The target is the UPF0637 protein LSEI_1198 of Lacticaseibacillus paracasei. Its site is a largely helical surface, with a nonpolar centre bordered by loops and by polar and charged side chains.

Target sequence: MVLFTLEDFAVFKATTLATRMHLIREQLDPKFAEAATVIVPLLQTDQQQAIYSHIAKHQRRYRNPPPNTWVAFSTSSRGYKMVPHLALGFWDDRLFLWLSVLRESKPASRVLTGITAMATTLPGKWQVAGEHTDKAMLPLTSANLATVGARFQTIKKAEFLLGKVYLADDPIWADPVRLWQDIQQRVVALKPMFDQLVQNV

Starting minibinder, 77 residues: MLTEVQLSYIRSFIRELGRVIDYLNRSSGPGSPSRVSDEVEAEFKRIARAFFEADDDASRNRAGREFLRAAKRNFFQ

Predicted starting complex, target first:
């Protein structure tokens, strides 16, 4: 059982590249690898294409320590940015789970319409966002989904993110076992949308 | 009320969630997560049966909406 806890945010207190990368590799990446042993099988169910996990490597960092880190799940053994993917990761103040489509893999309009129709039935609280490198997000509502979707279709660099964010002040952090269970349940809820996206690459 | 796309999504969601619940309740496997209570499991299984065994569109729609309410109540707060 992988347990994400408030202590995991401590890696971001390191102010230098070398120290933060060491802490990410020692404290977070093993947890991402363990989480992948559960999430990959969940995504693989009834999926004809193989599912791969990809832990962020931050290889192009020369001076500034990374502000976030993650594991991504995709049908490509070579990476995740060029295909639809699921991403589980940290900023200094939150854990996120995003179903992500970046500018490199925008689907046909009919596929996005289907995804947005499915998203209107999601139970509970979710978020949407338009830029994976930015903390900005909106609650999942019909209006916000339409706004993010329209921007995604019309702006070349726009992205589409749908998922759940666990802010560090969320009461769920008092129960890491429940947090991990909630992550798994949300992966299951996102899987039909993930499948539709990867089937239409 | 629910569209064909939404019903297709609910079908997949019920199937996947049912598999996870069954796995967790049958074995402790590596890294056992929190258990699903007998009452929640029974509620889910009843609703899933109603959805998959529905013989008309109205009954399937009602079971689909009931599933979403139960999922919100028990899992997605």
């Amino acid at each position: 059982m992988v347990l994400f806890t408030l202590e995991d945010f401590a890696v971001f207190k390191a102010t230098t590249l070398a120290t933060r990368m060491h802490l990410i590799r020692e404290q977070l990446d093993p947890k991402f690898a363990e989480a992948a042993t559960v999430i990959v099988p969940l995504l693989q169910t009834d999926q004809q294409q193989a599912i791969y996990s990809h832990i962020a490597k931050h290889q192009r960092r020369y001076r500034n320590p990374p502000p976030n880190t993650w594991v991504a799940f995709s049908t490509s053994s070579r990476g995740y940015k060029m295909v639809p993917h699921l991403a589980l990761g940290f900023w200094d103040d939150r854990l996120f789970l995003w179903l992500s489509v970046l500018r490199e893999s925008k689907p046909a309009s009919r596929v996005l319409t289907g995804i947005t129709a499915m998203a209107t039935t999601l139970p509970g609280k979710w978020q949407v966002a338009g830029e994976h490198t930015d903390k900005a997000m909106l609650p999942l509502t019909s209006a916000n989904l339409a706004t993010v979707g329209a921007r995604f279709q019309t702006i070349k660099k726009a992205e589409f993110l749908l998922g759940k964010v666990y802010l560090a002040d969320d009461p769920i952090w008092a129960d890491p076992v429940r947090l991990w269970q909630d992550i798994q349940q949300r992966v299951v809820a996102l899987k039909p949308m993930f499948d539709q996206l990867v089937q239409n690459v | 009320m629910l569209t064909e796309v939404q019903l297709s999504y609910i079908r997949s969601f019920i199937r996947e969630l049912g598999r996870v619940i069954d796995y967790l309740n049958r074995s402790s496997g590596p890294g056992s997560p929190s258990r699903v209570s007998d009452e929640v499991e029974a509620e889910f299984k009843r609703i899933a049966r109603a959805f998959f065994e529905a013989d008309d569109d109205a009954s399937r729609n009602r079971a689909g909406r009931e599933f979403l309410r139960a999922a919100k109540r028990n899992f997605f707060q």

In the starting design, the binder's first helix lays Tyr9 against target Met118, Thr121, Pro192 and Met193, and Phe13 against target Pro123, Val188 and Ala189. Just beyond the third helix, binder Phe76 reaches a neighbouring patch that includes target Trp126. All structures and binding outcomes here come from computation, not experiment. Each mutant is built from and compared with the reference, the best design so far, which is initially the starting design.

Checked in silico, Leu2→Phe/Glu39→Ala looks like a large upgrade and becomes the reference. Leu2, in the binder's N-terminal loop, only grazes target Thr121, whereas the broader phenylalanine ring rests against it, and binder Gln6 adds packing on target Ala117. Position 39, in the second helix, has no stable target contact in either form. The ring is the likelier cause, although the two substitutions are not separated.

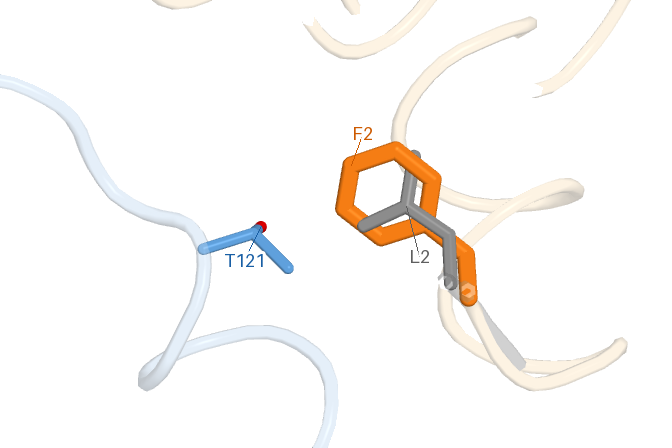
Leu2→Phe beside target Thr121, with the old side chain in gray, the new one in orange and the target in blue. In every panel, a dashed line is a polar contact in that particular model; the text counts only contacts that most of the models share.

Phe75→Trp/Phe76→Asn is predicted to make the design bind far worse, and is discarded. Binder Phe76 lies against target Pro123, Trp126, Gln185, Arg186 and Ala189, whereas the small, polar asparagine turns toward Ile172 and Asp182. Trp75 takes over most of the vacated patch, but binder Gln6 loses its hold on target Ala117. One ring replacing another from the next position may therefore disturb the fit elsewhere.

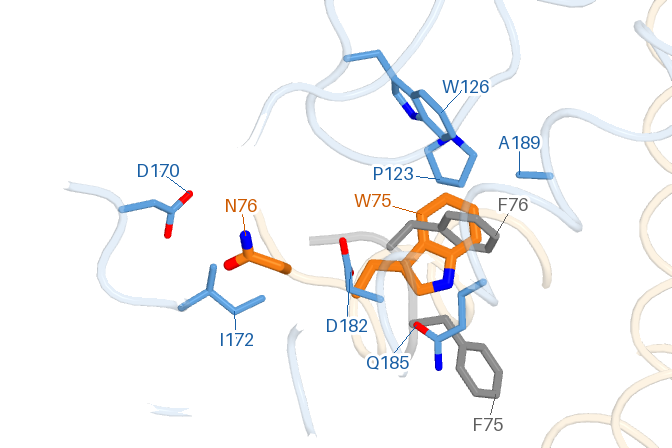
Phe75→Trp/Phe76→Asn near target Pro123, Trp126, Asp182 and Gln185, with the old binder overlaid on the new pose.

When Arg19→His/Phe76→Glu is modelled, the complex is strongly destabilized, and the reference stands. The mutant cannot be placed with confidence, so only the old contacts offer clues. Histidine, shorter and mostly neutral, is unlikely to keep the salt bridge from binder Arg19 to target Asp46, while glutamate puts a charge where a ring met target Pro123 and Trp126.

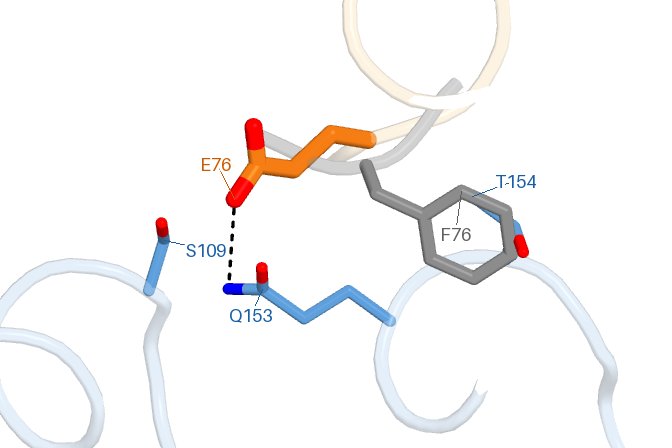
Phe76→Glu with target Ser109, Gln153 and Thr154, the old binder overlaid on the new pose.

The short version for Tyr9→Leu/Ser34→Met is much weaker predicted binding, and neither is kept. No reliable arrangement emerges. In the reference, binder Tyr9 covers target Met118, Pro192 and Met193 and hydrogen-bonds to the Ala189 backbone, a bond that leucine's side chain cannot make. The backbone of Ser34, in a binder loop, bonds to target Gln181, so either substitution could contribute.

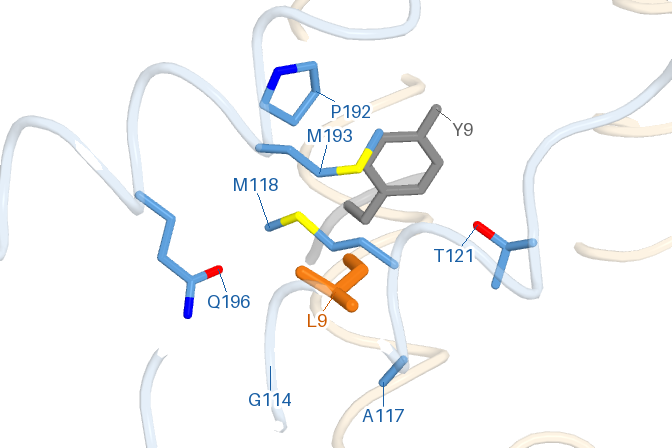
Tyr9→Leu among target Met118, Thr121, Pro192 and Met193.

In silico, Phe13→Val/Phe76→Tyr looks like a large downgrade and is dropped. Binder Tyr76 keeps the phenylalanine's contacts and adds a hydrogen bond to the backbone of target Gln185. Val13, however, loses target Pro123 and scarcely reaches Val188 and Ala189, and binder Gln6 releases target Ala117. Lost nonpolar bulk at position 13 is the more plausible explanation.

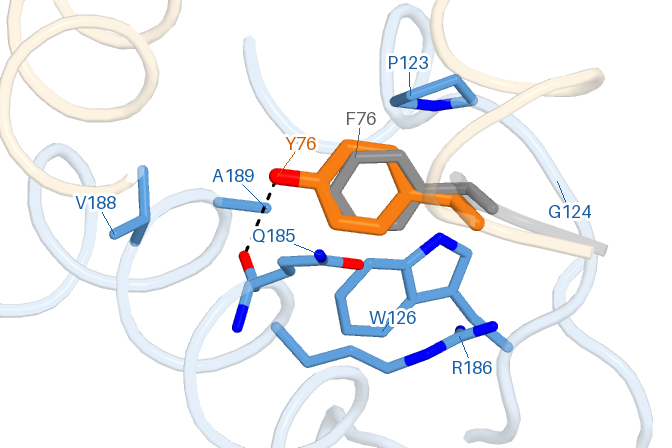
Phe76→Tyr among target Pro123, Trp126, Gln185, Arg186 and Ala189.

By prediction, Glu16→Ser/Lys72→Arg makes the design bind worse, so the reference is retained. Serine at binder position 16 removes a negative charge near target Asp46 and still touches Val188, but gives up Lys191. Arg72, in the third helix, settles against target Gly124. These gains may be outweighed by losses elsewhere, between binder Gln6 and target Ala117 and between binder Tyr9 and target Met193.

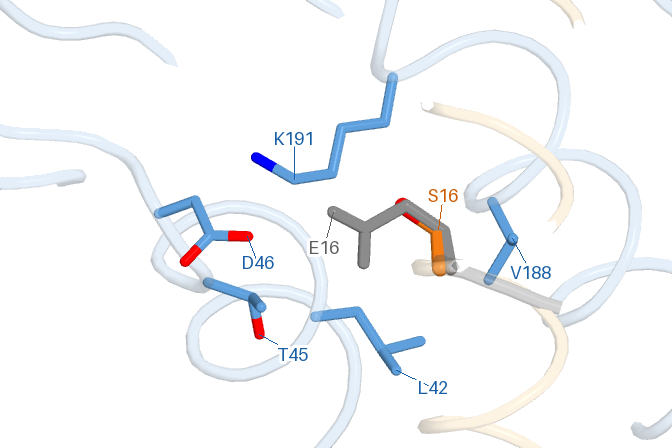
Glu16→Ser near target Thr45, Asp46, Val188 and Lys191.

Modelling Tyr23→Gln/Leu24→Arg gives a much less stable complex, and the pair is set aside. Both original residues lie in the first helix and only brush the target around Gln184. The mutant docks differently, with binder Gln23 lacking a stable partner and Arg24 grazing target Thr154. Such marginal contacts do not explain so large an effect.

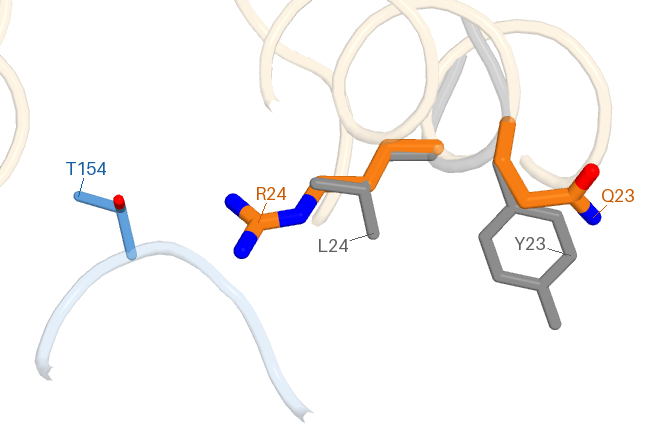
Tyr23→Gln/Leu24→Arg with target Thr154, the old binder overlaid on the new pose.

For Tyr9→Met/Gln77→Tyr, the expectation in brief is weaker binding, and the reference holds. Binder Met9 fits against target Met118, Leu122 and Pro192, but loses Met193 and the hydrogen bond to the Ala189 backbone. At the binder's C-terminus, Tyr77 bonds to target Asp170 and Ile172 while a backbone bond to Lys125 disappears. The new peripheral contacts apparently fail to repay those surrendered.

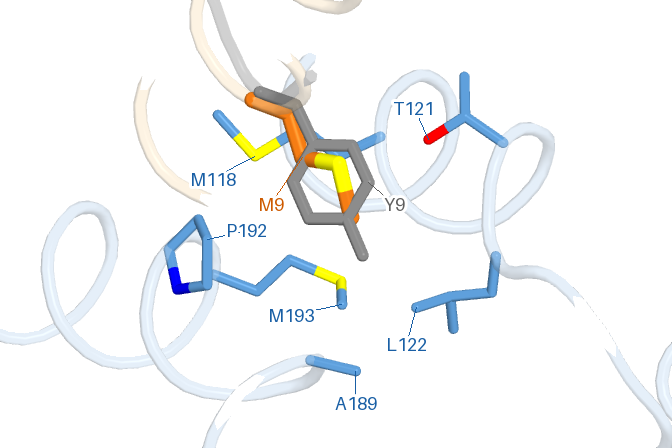
Tyr9→Met among target Met118, Leu122, Ala189 and Pro192.

Checked computationally, Glu16→Val/Leu24→Gln looks like a wash and is not adopted. Binder Val16 meets target Thr45, Val188 and Lys191 without bringing a like charge near Asp46, and Gln24 remains marginal. Binder Leu17 and Val20 gain nonpolar contacts, but Arg19 loses its salt bridge to target Asp46, so gains and losses may cancel.

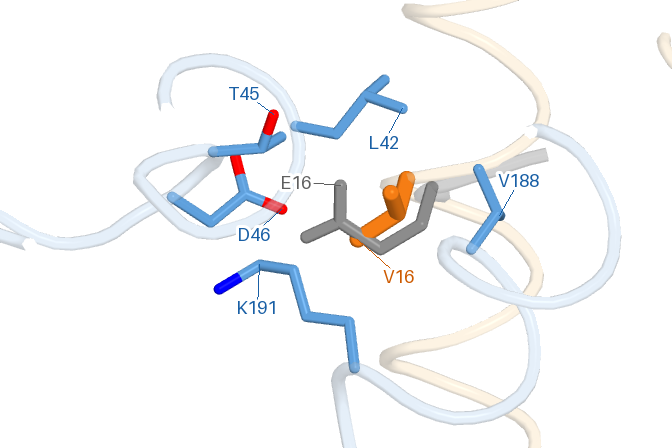
Glu16→Val near target Thr45, Asp46, Val188 and Lys191.

Gln6→Phe/Tyr23→Val is computed to make the design bind far worse, and is rejected. Binder Gln6 hydrogen-bonds to target Thr120 and the Ala117 backbone. Phenylalanine can make neither bond and keeps only the packing on target Thr121. Since Val23 forfeits just faint contacts with target Val38 and Gln184, the missing amide at position 6 is the stronger suspect.

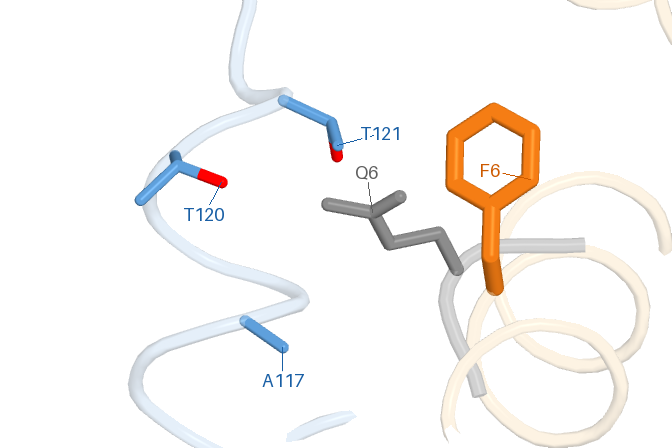
Gln6→Phe beside target Ala117, Thr120 and Thr121.

When Val5→Ala/Glu16→Ser is modelled, the complex is destabilized, leaving the reference in place. Binder Val5 rests on target Gly114 and Met118, which alanine hardly reaches, and Ser16 again keeps target Val188 but not Lys191. As in the earlier serine mutant, binder Gln6 loses its bond and packing with target Ala117, which suggests a small shift in how the first helix sits.

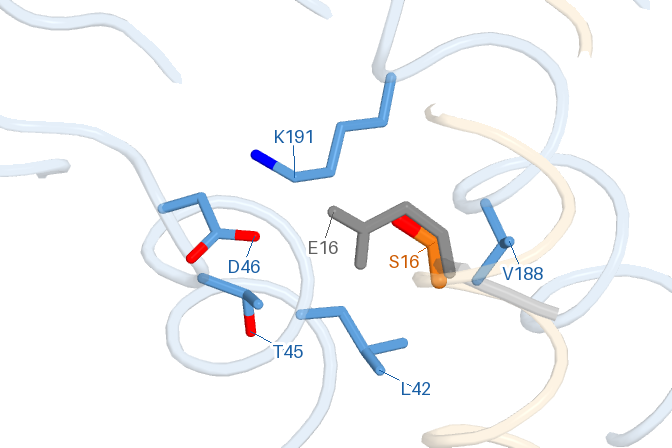
Glu16→Ser with target Leu42, Thr45, Asp46, Val188 and Lys191.

The short version for Val20→Tyr/Tyr23→Arg is better predicted binding, and this mutant becomes the reference. Binder Val20 touches only target Val188, whereas tyrosine extends along the same target helix to cover Gln184 and Gln185 as well. Arg23 merely skims target Leu42 and Thr45. Binder Leu17 now reaches Val188, and Glu16 forms a salt bridge with target Lys191. The ring's wider coverage probably contributes most, though it is not tested alone.

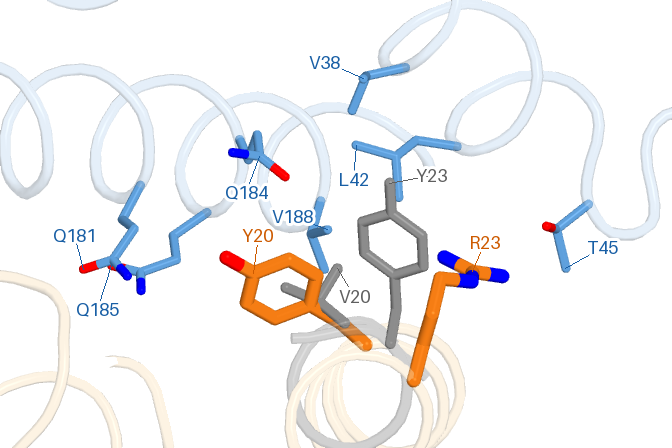
Val20→Tyr/Tyr23→Arg near target Leu42, Thr45, Gln184, Gln185 and Val188.

In silico, Phe13→Leu/Gln77→Val looks like a severe downgrade from the new reference and is discarded. Its placement on the target is uncertain. Binder Gln77 has only glancing contacts to lose, whereas Phe13 sits against target Pro123 and Ala189. Together with the earlier valine mutant, this suggests that smaller aliphatic side chains cannot replace the flat ring at position 13.

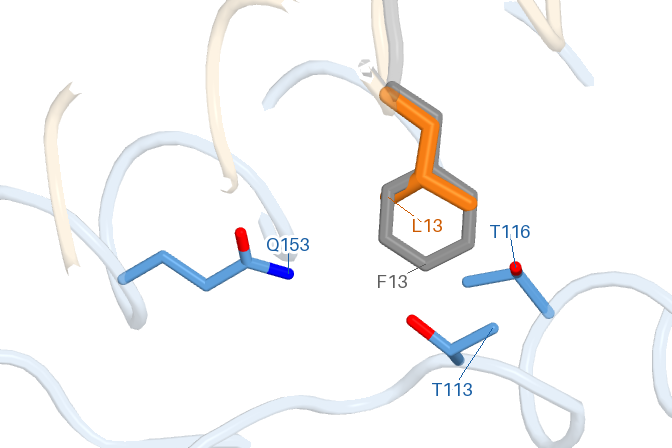
Phe13→Leu with target Thr113, Thr116 and Gln153, the old binder overlaid on the new pose.

Arg19→Leu/Phe76→Asp is predicted to make the design bind slightly worse, and is not kept. Binder Asp76 trades all the ring's packing for a hydrogen bond to the backbone of target Lys125. Leu19 still touches target Thr45, while binder Arg15 takes over the salt bridge to target Asp46. These replacements may cushion the loss, and removing Phe76 is evidently not always very costly.

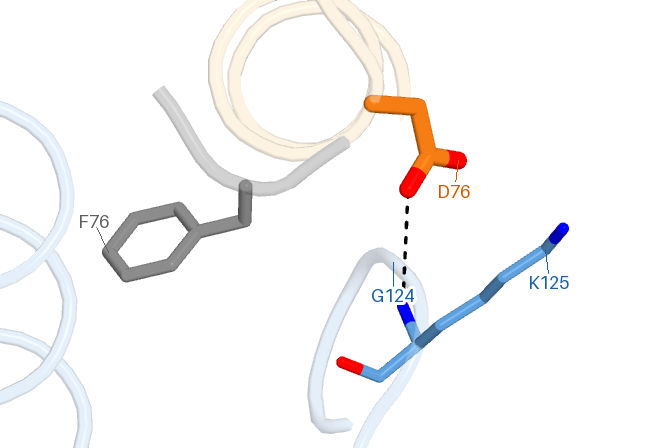
Phe76→Asp beside target Gly124 and Lys125, with the old binder overlaid on the new pose.

With Arg19→His/Lys72→Ile, the modelled complex is greatly destabilized, and the reference stands. The binder adopts another pose, in which His19 has no lasting contact and Ile72 lies on target Ala146, away from the Pro123 and Gly124 that lysine grazed. Losing the arginine's hold on target Thr45 and Asp46 may permit the move, although a new hydrophobic side chain could also encourage it.

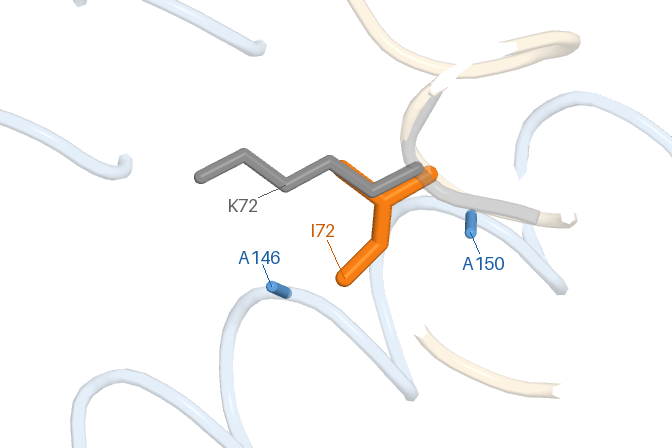
Lys72→Ile near target Ala146 and Ala150, with the old binder overlaid on the new pose.

For Tyr9→Ser/Lys72→Asn, the expectation in brief is little change in binding, and neither is carried forward. Of the tyrosine's partners, binder Ser9 keeps only target Met118. However, Asn72 hydrogen-bonds to the backbone of target Gly124, and binder Ile10 and Glu16 gain contacts with target Thr121 and Thr45, respectively. Tyr9 thus appears replaceable, perhaps when other contacts compensate.

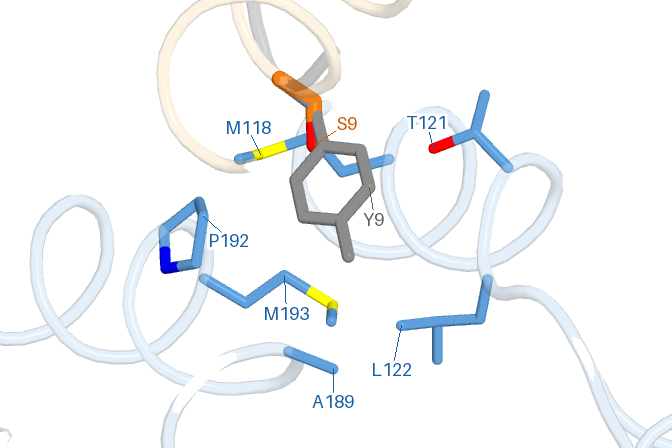
Tyr9→Ser among target Met118, Thr121, Ala189 and Pro192.

Checked in silico, Val5→Ala/Glu16→Ala looks like an upgrade and becomes the reference. Both alanines touch the target only lightly. Removing binder Glu16 sacrifices the salt bridge to target Lys191 but withdraws a negative charge from near target Asp46 and Asp195. Binder Tyr9 gains packing on target Thr121, and Tyr20 a hydrogen bond to target Gln185. Charge relief alone cannot explain the gain, since Val5→Ala/Glu16→Ser fares worse than its own reference. Alanine's stronger preference for helices may matter, as may the presence of Tyr20 and Arg23.

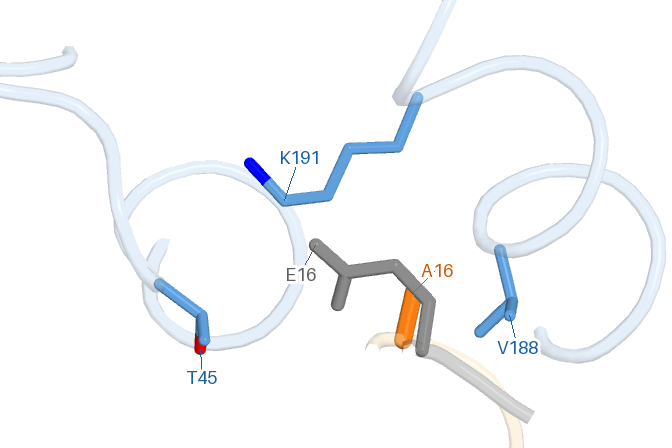
Glu16→Ala near target Thr45, Val188 and Lys191.

Ser12→Asp/Ser34→Gly is predicted to leave binding about the same, so the reference is unchanged. Binder Asp12 rests on target Pro192 just as serine does. Gly34 loses the hydrogen bond to target Gln181, but the backbone of neighbouring binder Pro33 supplies another, which plausibly makes the exchange neutral.

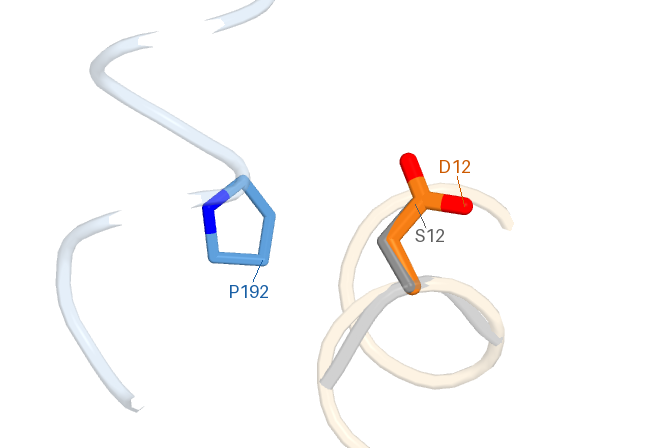
Ser12→Asp beside target Pro192.

The best design overall carries Leu2→Phe/Val5→Ala/Glu16→Ala/Val20→Tyr/Tyr23→Arg/Glu39→Ala. It is predicted to bind far better than the starting design, with a confidently modelled interface.

Final sequence: MFTEAQLSYIRSFIRALGRYIDRLNRSSGPGSPSRVSDAVEAEFKRIARAFFEADDDASRNRAGREFLRAAKRNFFQ

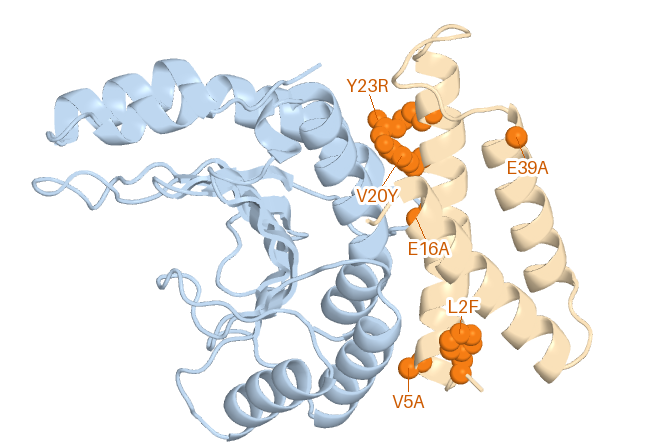
The whole final complex, with the target in pale blue, the binder in pale orange and the side chains that differ from the start as orange spheres.

Against this target, the predictions favor a binder that spreads aromatic rings across the site, although paired substitutions make each assignment an inference. Binder Phe13 covers target Pro123, Val188 and Ala189, Tyr20 lies along Gln184 and Gln185, Phe76 occupies the patch by Trp126, and Phe2 rests on Thr121. Binder Tyr9 suits the surface around target Met118 and Pro192, though serine is tolerated there alongside Asn72.

At the polar rim, the models favor a hydrogen-bonding glutamine at binder position 6, facing target Thr120, and an arginine at position 19, facing target Asp46. Small, helix-forming alanines are favored at positions 5 and 16 in the design carrying Tyr20 and Arg23. The substitutions to avoid, on these predictions, are smaller aliphatic residues at position 13, leucine or methionine at 9, phenylalanine at 6, serine at 16, histidine at 19, glutamine and arginine together at 23 and 24, and small polar or acidic residues in place of the ring at 76.